Side-chain swaps in a minibinder against a DUF6869 protein

The starting design is a 63-residue helical minibinder that lays its first two helices against a DUF6869 domain-containing protein from Gammaproteobacteria.

Target: MENNSYKIKTDELSKEWIEAYTNEESNDVDLHWAIEYVIELAYKSNYDELWKFIKHTYQQDILQKIISILAAGPMEDLLLKAGEQYIDDIKELARKYPKFNYLLGGVWQNYISADVWMRVLKARNEAW

Starting design: QIENPRFSAYGELARREAEDDLSREEMKILYDIRQRLKLLRFETGKPVTEEEADRIVREVLSR

Co-folded model of the target and the binder:
Amino acid sequence: MENNSYKIKTDELSKEWIEAYTNEESNDVDLHWAIEYVIELAYKSNYDELWKFIKHTYQQDILQKIISILAAGPMEDLLLKAGEQYIDDIKELARKYPKFNYLLGGVWQNYISADVWMRVLKARNEAW
Amino acid sequence: QIENPRFSAYGELARREAEDDLSREEMKILYDIRQRLKLLRFETGKPVTEEEADRIVREVLSR
Repeated sequence: MENNSYKIKTDELSKEWIEAYTNEESNDVDLHWAIEYVIELAYKSNYDELWKFIKHTYQQDILQKIISILAAGPMEDLLLKAGEQYIDDIKELARKYPKFNYLLGGVWQNYISADVWMRVLKARNEAW
Repeated sequence: QIENPRFSAYGELARREAEDDLSREEMKILYDIRQRLKLLRFETGKPVTEEEADRIVREVLSR
């Protein structure tokens, strides 16, 4: 099927997002475009693209700070807004890949539904 | 009888996110608060207290 409307490749977005958080931040509120883009995915309910971004980004050679941000923002938003849709795929990745399992350790329940949350807890090995 | 709990400012933002009640700018503020809270938990190794969360919310909102 044709995929002509896609404007930002996931690998480019992931790279720029990681660089934006890796670099030393100014005291200004100058938000890097990649950070804004990822927030917009959640805000506009583009969960398929958000999930692709998460799956690409957790695999990269990234610092703990970046994994913490990935957990706290994009991963929590996906579970909050679309958790029932993705939880089966999430559980499979957590079983298969220790790094994805580790990512789930940074997720807080907040307002994630009780059913999705119980499934997250069953899938992950530890909270951090 | 009904109270607005002031010591759960982060909880209010998170609830509003869950209800699709945040503007784009408020989402950016929430993300900034979240990352600071996660970093604090990572640094201390302990759950973040409500007092610490309220302090971080105030710091972000005062910018």

Helix 1 rests on the target's L80, N110 and Y111. Helix 2 runs from target Y43 to W108 and W128, pairing basic side chains with the target acids E36, E40, E76 and D77. All structures and outcomes here come from computational prediction, with nothing measured. Each design makes swaps in the template, the best binder so far.

1. L37A is predicted to be harmful. The helix 2 leucine lies against target W108, and with alanine the binder has no reliable placement. A methyl group probably covers too little of the indole ring. The starting design remains the template.

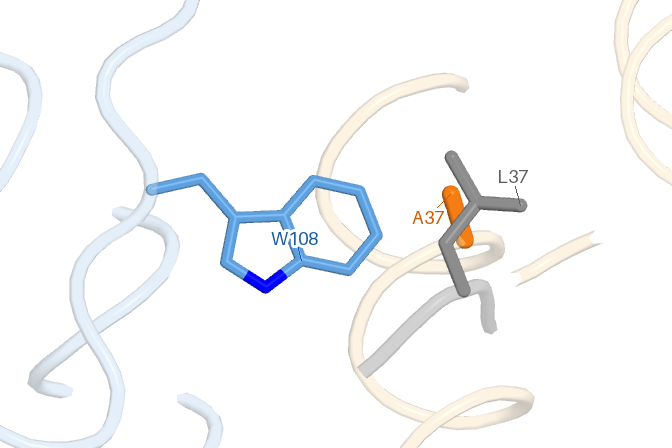
L37A beside target W108, with the old side chain gray, the new one orange and the target blue. In every panel, a dashed line is a polar contact in that particular model; only those that persist from model to model count as bonds in the text.

2. A14L+D20G+S23T+Q35N is computed to be unfavorable. In the template, binder A14 touches target Y111, binder D20 pairs with target K81, and the other two positions only graze the surface. Losing the loop's salt bridge may matter, but the new pose is uncertain and no swap can be singled out.

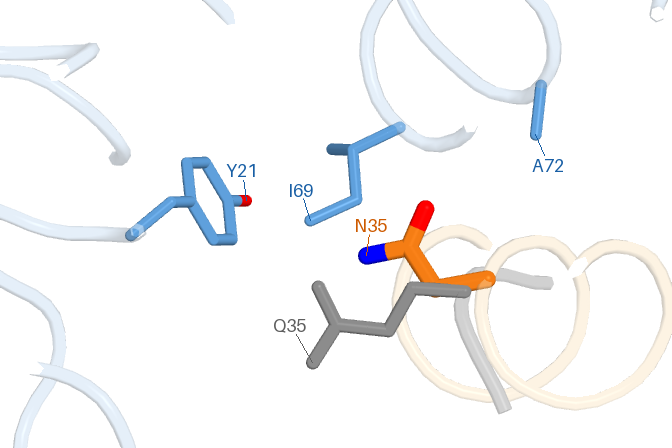
Q35N with target Y21, I69 and A72.

3. K38F, in helix 2, is predicted to be harmless. Phenylalanine keeps the lysine's packing against target A72 and W108 but gives up a salt bridge to target E76 and a hydrogen bond to the backbone of target G106. Those polar links appear dispensable, though without a gain the template stands.

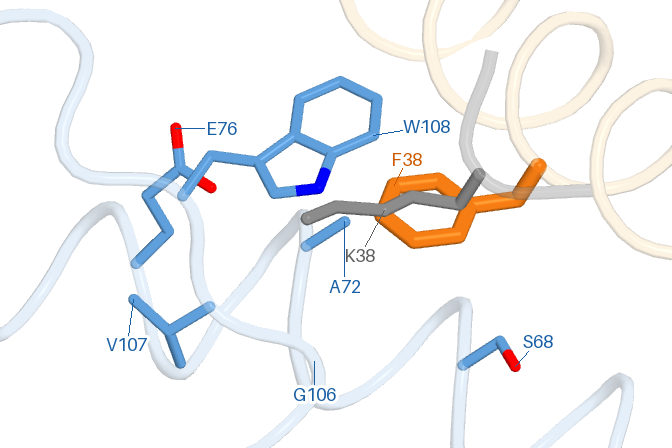
K38F among target A72, E76, G106 and W108.

4. S23Q+R24H+R34E+K38F is computed to be strongly unfavorable, and no dependable complex emerges. Since K38F alone is tolerated, suspicion falls elsewhere. Binder R34 in helix 2 bridges target E76 and D77, and a glutamate there would be expected to repel both.

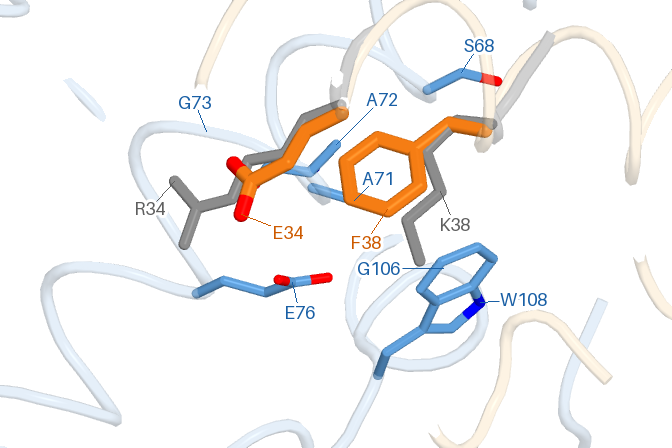
K38F and R34E overlaid on the template's pose, near target A72, E76 and W108.

5. A18L+E19S+R24I+Y31K is predicted to be very harmful. The swaps remove binder R24's salt bridge to target E40 and the ring of binder Y31, which lies on target I39, G73 and D77. They also enlarge binder A18. With the pose unresolved, any of these could be responsible.

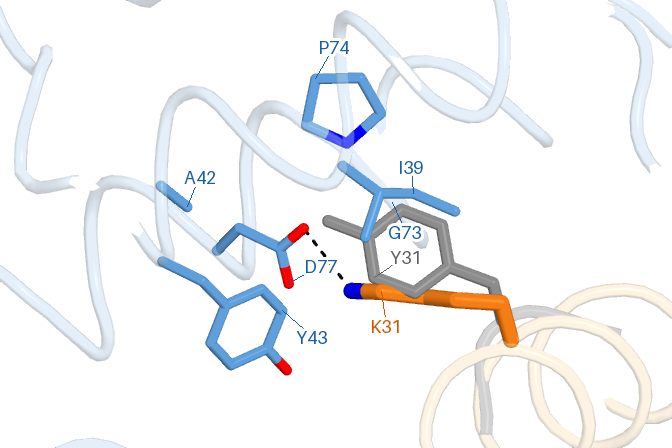
Y31K with target I39, G73, P74 and D77.

6. E19D is computed to be neutral and is not kept. The helix 1 glutamate only brushes target K81, and the shorter aspartate makes no lasting contact, so little seems to be at stake.

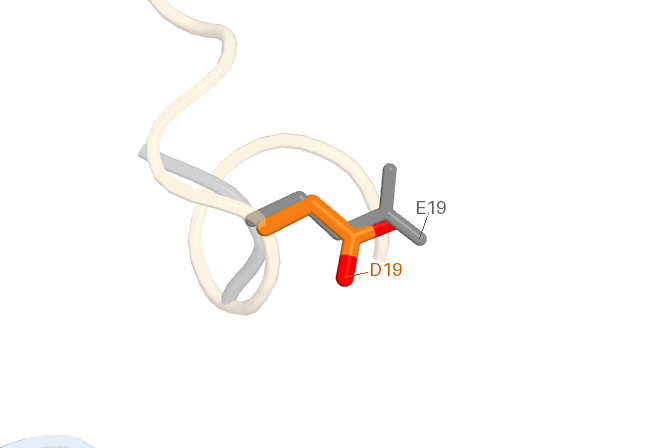
E19D, with no target residue near enough to draw.

7. A18R is computed to be unfavorable. The helix 1 alanine nestles against target L80 and Y111, whereas the arginine variant cannot be placed with confidence. A long cation may crowd this spot, which is also near target K81.

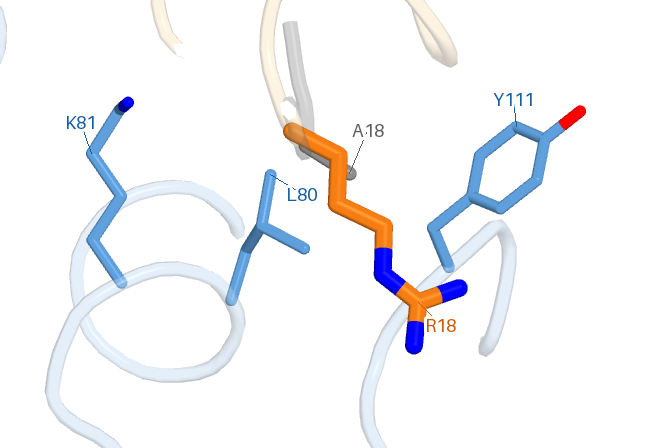
A18R beside target L80, K81 and Y111.

8. K28H is predicted to be harmless, leaving the template unchanged. The helix 2 lysine lies along target L31, E36 and I39 and forms a salt bridge with the glutamate. Histidine retains packing on target E36 and I39, suggesting that the charge pair is not essential.

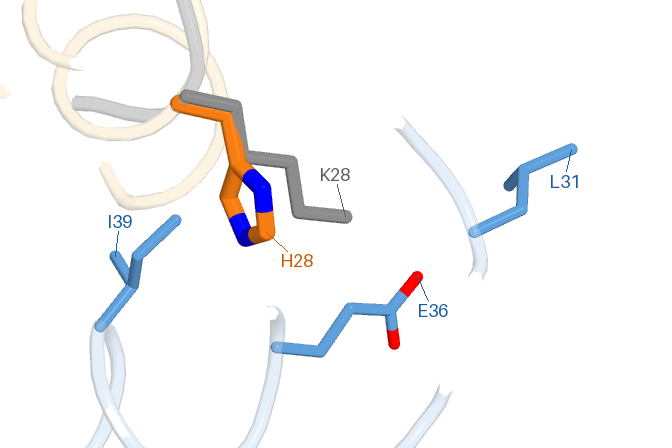
K28H with target L31, E36 and I39.

9. For A18K+R24L+L37E+R41K, the computed result is strongly unfavorable, with no trustworthy pose. The set echoes two earlier setbacks by putting a long cation at binder position 18 and taking the leucine away from target W108. Both plausibly contribute, though their shares are unknown.

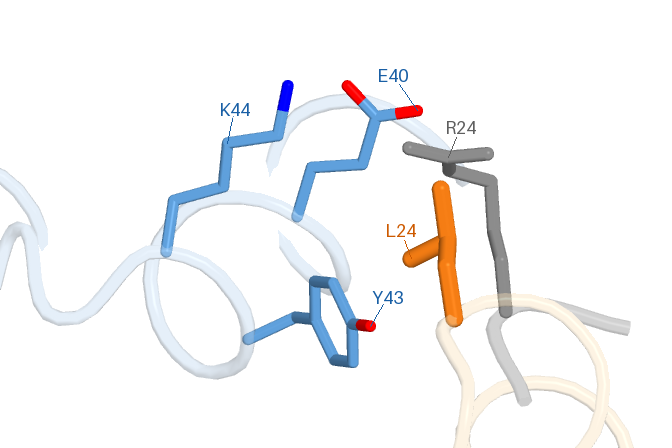
R24L near target E40, Y43 and K44.

10. A14L alone is predicted to be helpful and becomes the template. Where the helix 1 alanine reaches only target Y111, leucine also covers target N110, although binder Y10 loses its hydrogen bond to that asparagine. The extra packing probably outweighs the loss. The same swap is present in design 2, where its companions apparently mask the benefit.

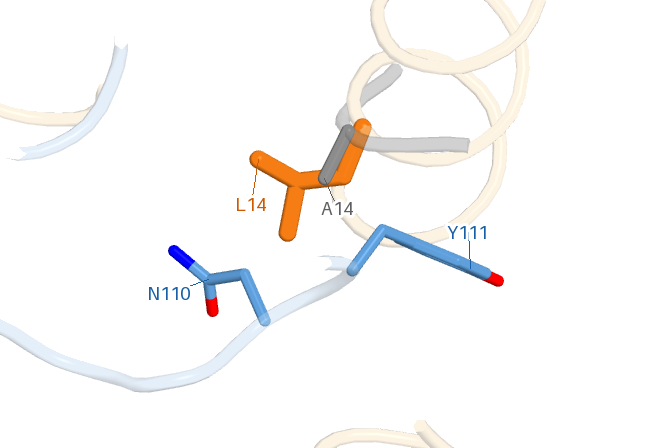
A14L against target N110 and Y111.

11. Y31H+R34Y+L37N+K38R is predicted to be severely harmful, leaving the binder's position in doubt. Much of helix 2's contact face changes at once. Likely costs include binder R34's salt bridges to target E76 and D77, and the replacement of leucine by a polar amide beside target W108.

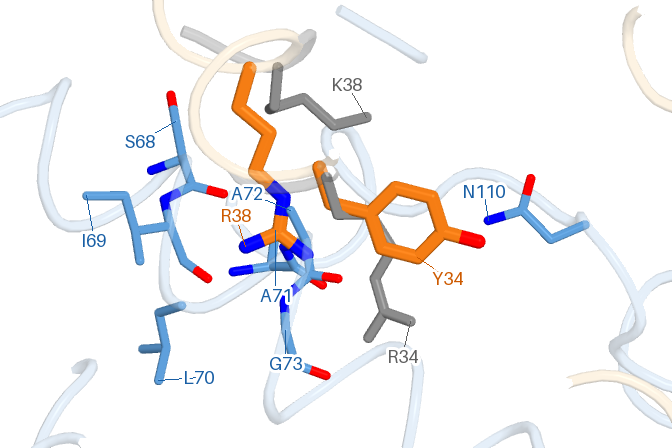
K38R and R34Y overlaid on the template's pose, near target S68, I69, A72 and G73.

12. K28Q is computed to be strongly unfavorable. The lysine touches target L31 and pairs with target E36, while the glutamine variant finds no convincing fit. Lost charge is an incomplete explanation, because histidine also drops the salt bridge and is tolerated on the earlier template. The contacts do not settle the difference.

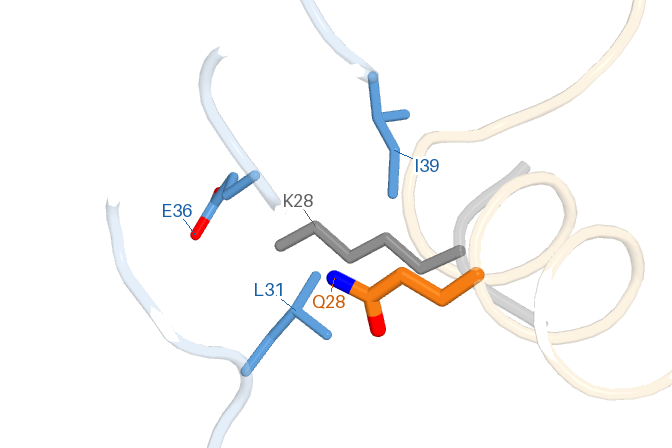
K28Q with target L31, E36 and I39.

13. E17R is computed to be favorable and is carried forward. The helix 1 glutamate sits close to another acid, target D77. Arginine forms a salt bridge with it and adds a hydrogen bond to the backbone of target A42. Turning repulsion into attraction seems worth the new proximity of like charge at target K81.

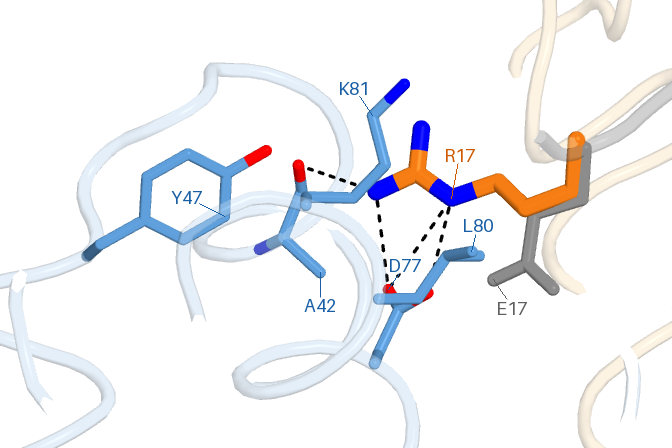
E17R among target A42, D77, L80 and K81.

14. R17Q is predicted to be harmful, so arginine stays. Glutamine still hydrogen-bonds to target D77 but loses the salt bridge and the link to target A42. The comparison suggests that arginine contributes more than simple relief from the original acid.

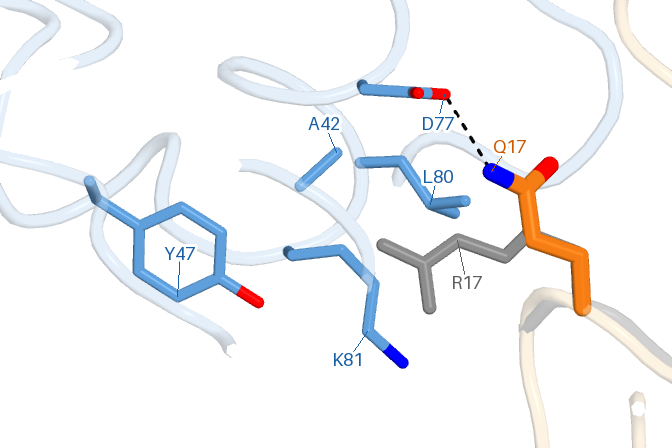
R17Q among target A42, D77, L80 and K81.

15. Together, E3H+R24Y+K38A+F42L are predicted to be helpful, and all enter the template. Binder Y24 trades arginine's salt bridge to target E40 for packing across target I39, E40 and Y43 and a hydrogen bond to the backbone of target E36. It also removes a positive charge near target K44. Binder A38 keeps only its contact with target S68, binder L42 touches target K65 as well as Q64, and binder H3 has no stable partner. The tyrosine is a plausible source of the gain, but is never tested alone.

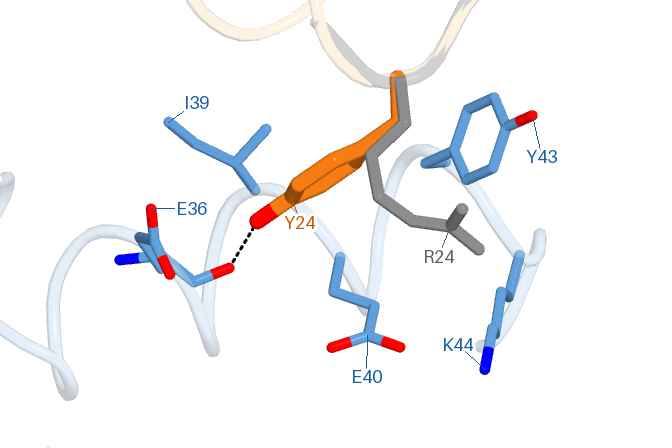
R24Y with target E36, I39, E40, Y43 and K44.

16. A18S+Y31R+Q35I+E50D is computed to be favorable and becomes the template. Binder R31 replaces tyrosine's hydrogen bond to target D77 with a salt bridge, while still lying on target I39 and G73. Binder I35 gives target Y21 and I69 a nonpolar partner in place of an amide. Binder S18 stays small beside target Y111, and binder D50, in helix 3, is off the interface. Binder R17 now also pairs with target E76. Charge matching and hydrophobic packing may both contribute.

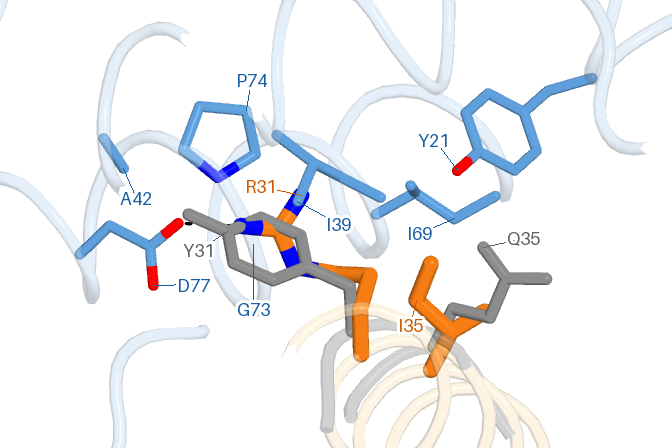
Y31R and Q35I with target Y21, I39, I69, G73 and D77.

17. D32Q is predicted to be harmless but is not adopted. The helix 2 aspartate has no steady partner and glutamine merely skims target D28, consistent with a position at the rim of the interface.

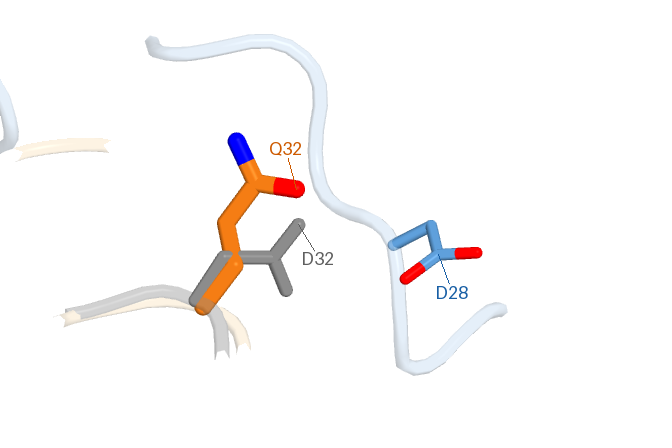
D32Q near target D28.

18. With R41H, the computed effect is neutral, and the template keeps arginine. Both side chains reach from helix 2 to target W108. Histidine also touches target W128 and hydrogen-bonds to its backbone, so added contacts need not mean a better design.

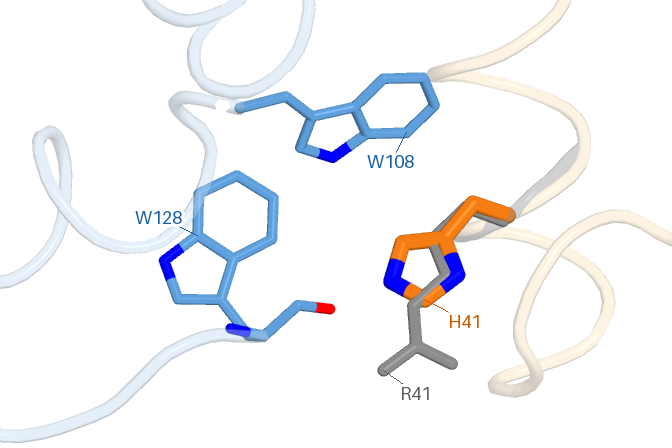
R41H with target W108 and W128.

19. P5K is predicted to be harmless, and proline is retained. The loop proline rests on target Y111, whereas lysine makes no persistent contact, and binder I2 also leaves target W108. These N-terminal contacts appear to count for little.

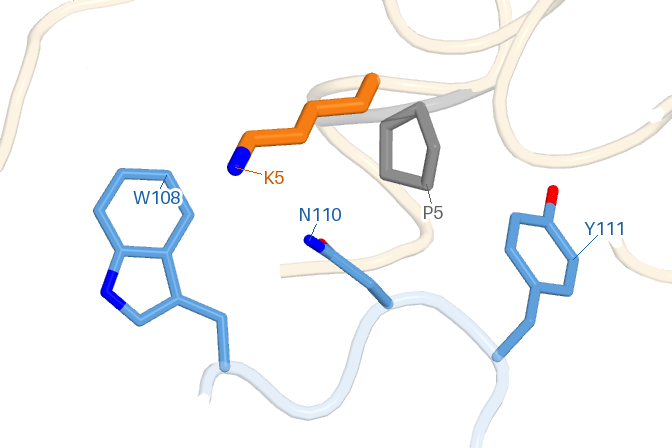
P5K near target W108, N110 and Y111.

The best overall is design 16, which carries E3H+A14L+E17R+A18S+R24Y+Y31R+Q35I+K38A+F42L+E50D. It is computed to be far more favorable than the start, with a confidently modelled interface.

Final design: QIHNPRFSAYGELLRRRSEDDLSYEEMKILRDIRIRLALLRLETGKPVTDEEADRIVREVLSR

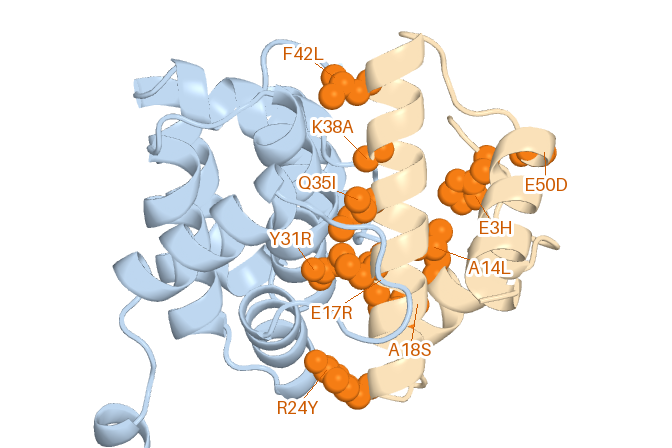
The final complex, with the target pale blue, the binder pale orange and side chains that differ from the start as orange spheres.

The predictions favor a binder that meets the target's E76 and D77 with arginines and surrounds them with nonpolar packing. Binder positions 17, 31 and 34 supply the charge, with the clearest evidence at 17. Single swaps also support leucine at binder position 14, against target N110 and Y111, and at 37, beside target W108. Tyrosine at binder position 24, over target I39 and Y43, and isoleucine at 35, over target Y21 and I69, are favored only as parts of larger sets. Binder position 28 accepts lysine or histidine next to target E36, position 18 seems to need a small side chain, and positions 5, 19, 32, 38 and 41 tolerate the single swaps tried.

In the binder, the predictions argue against an acid at 17, alanine at 37 and glutamine at 28, and against a long basic residue at 18. Replacing binder R34 also looks risky, although that evidence comes only from combined swaps.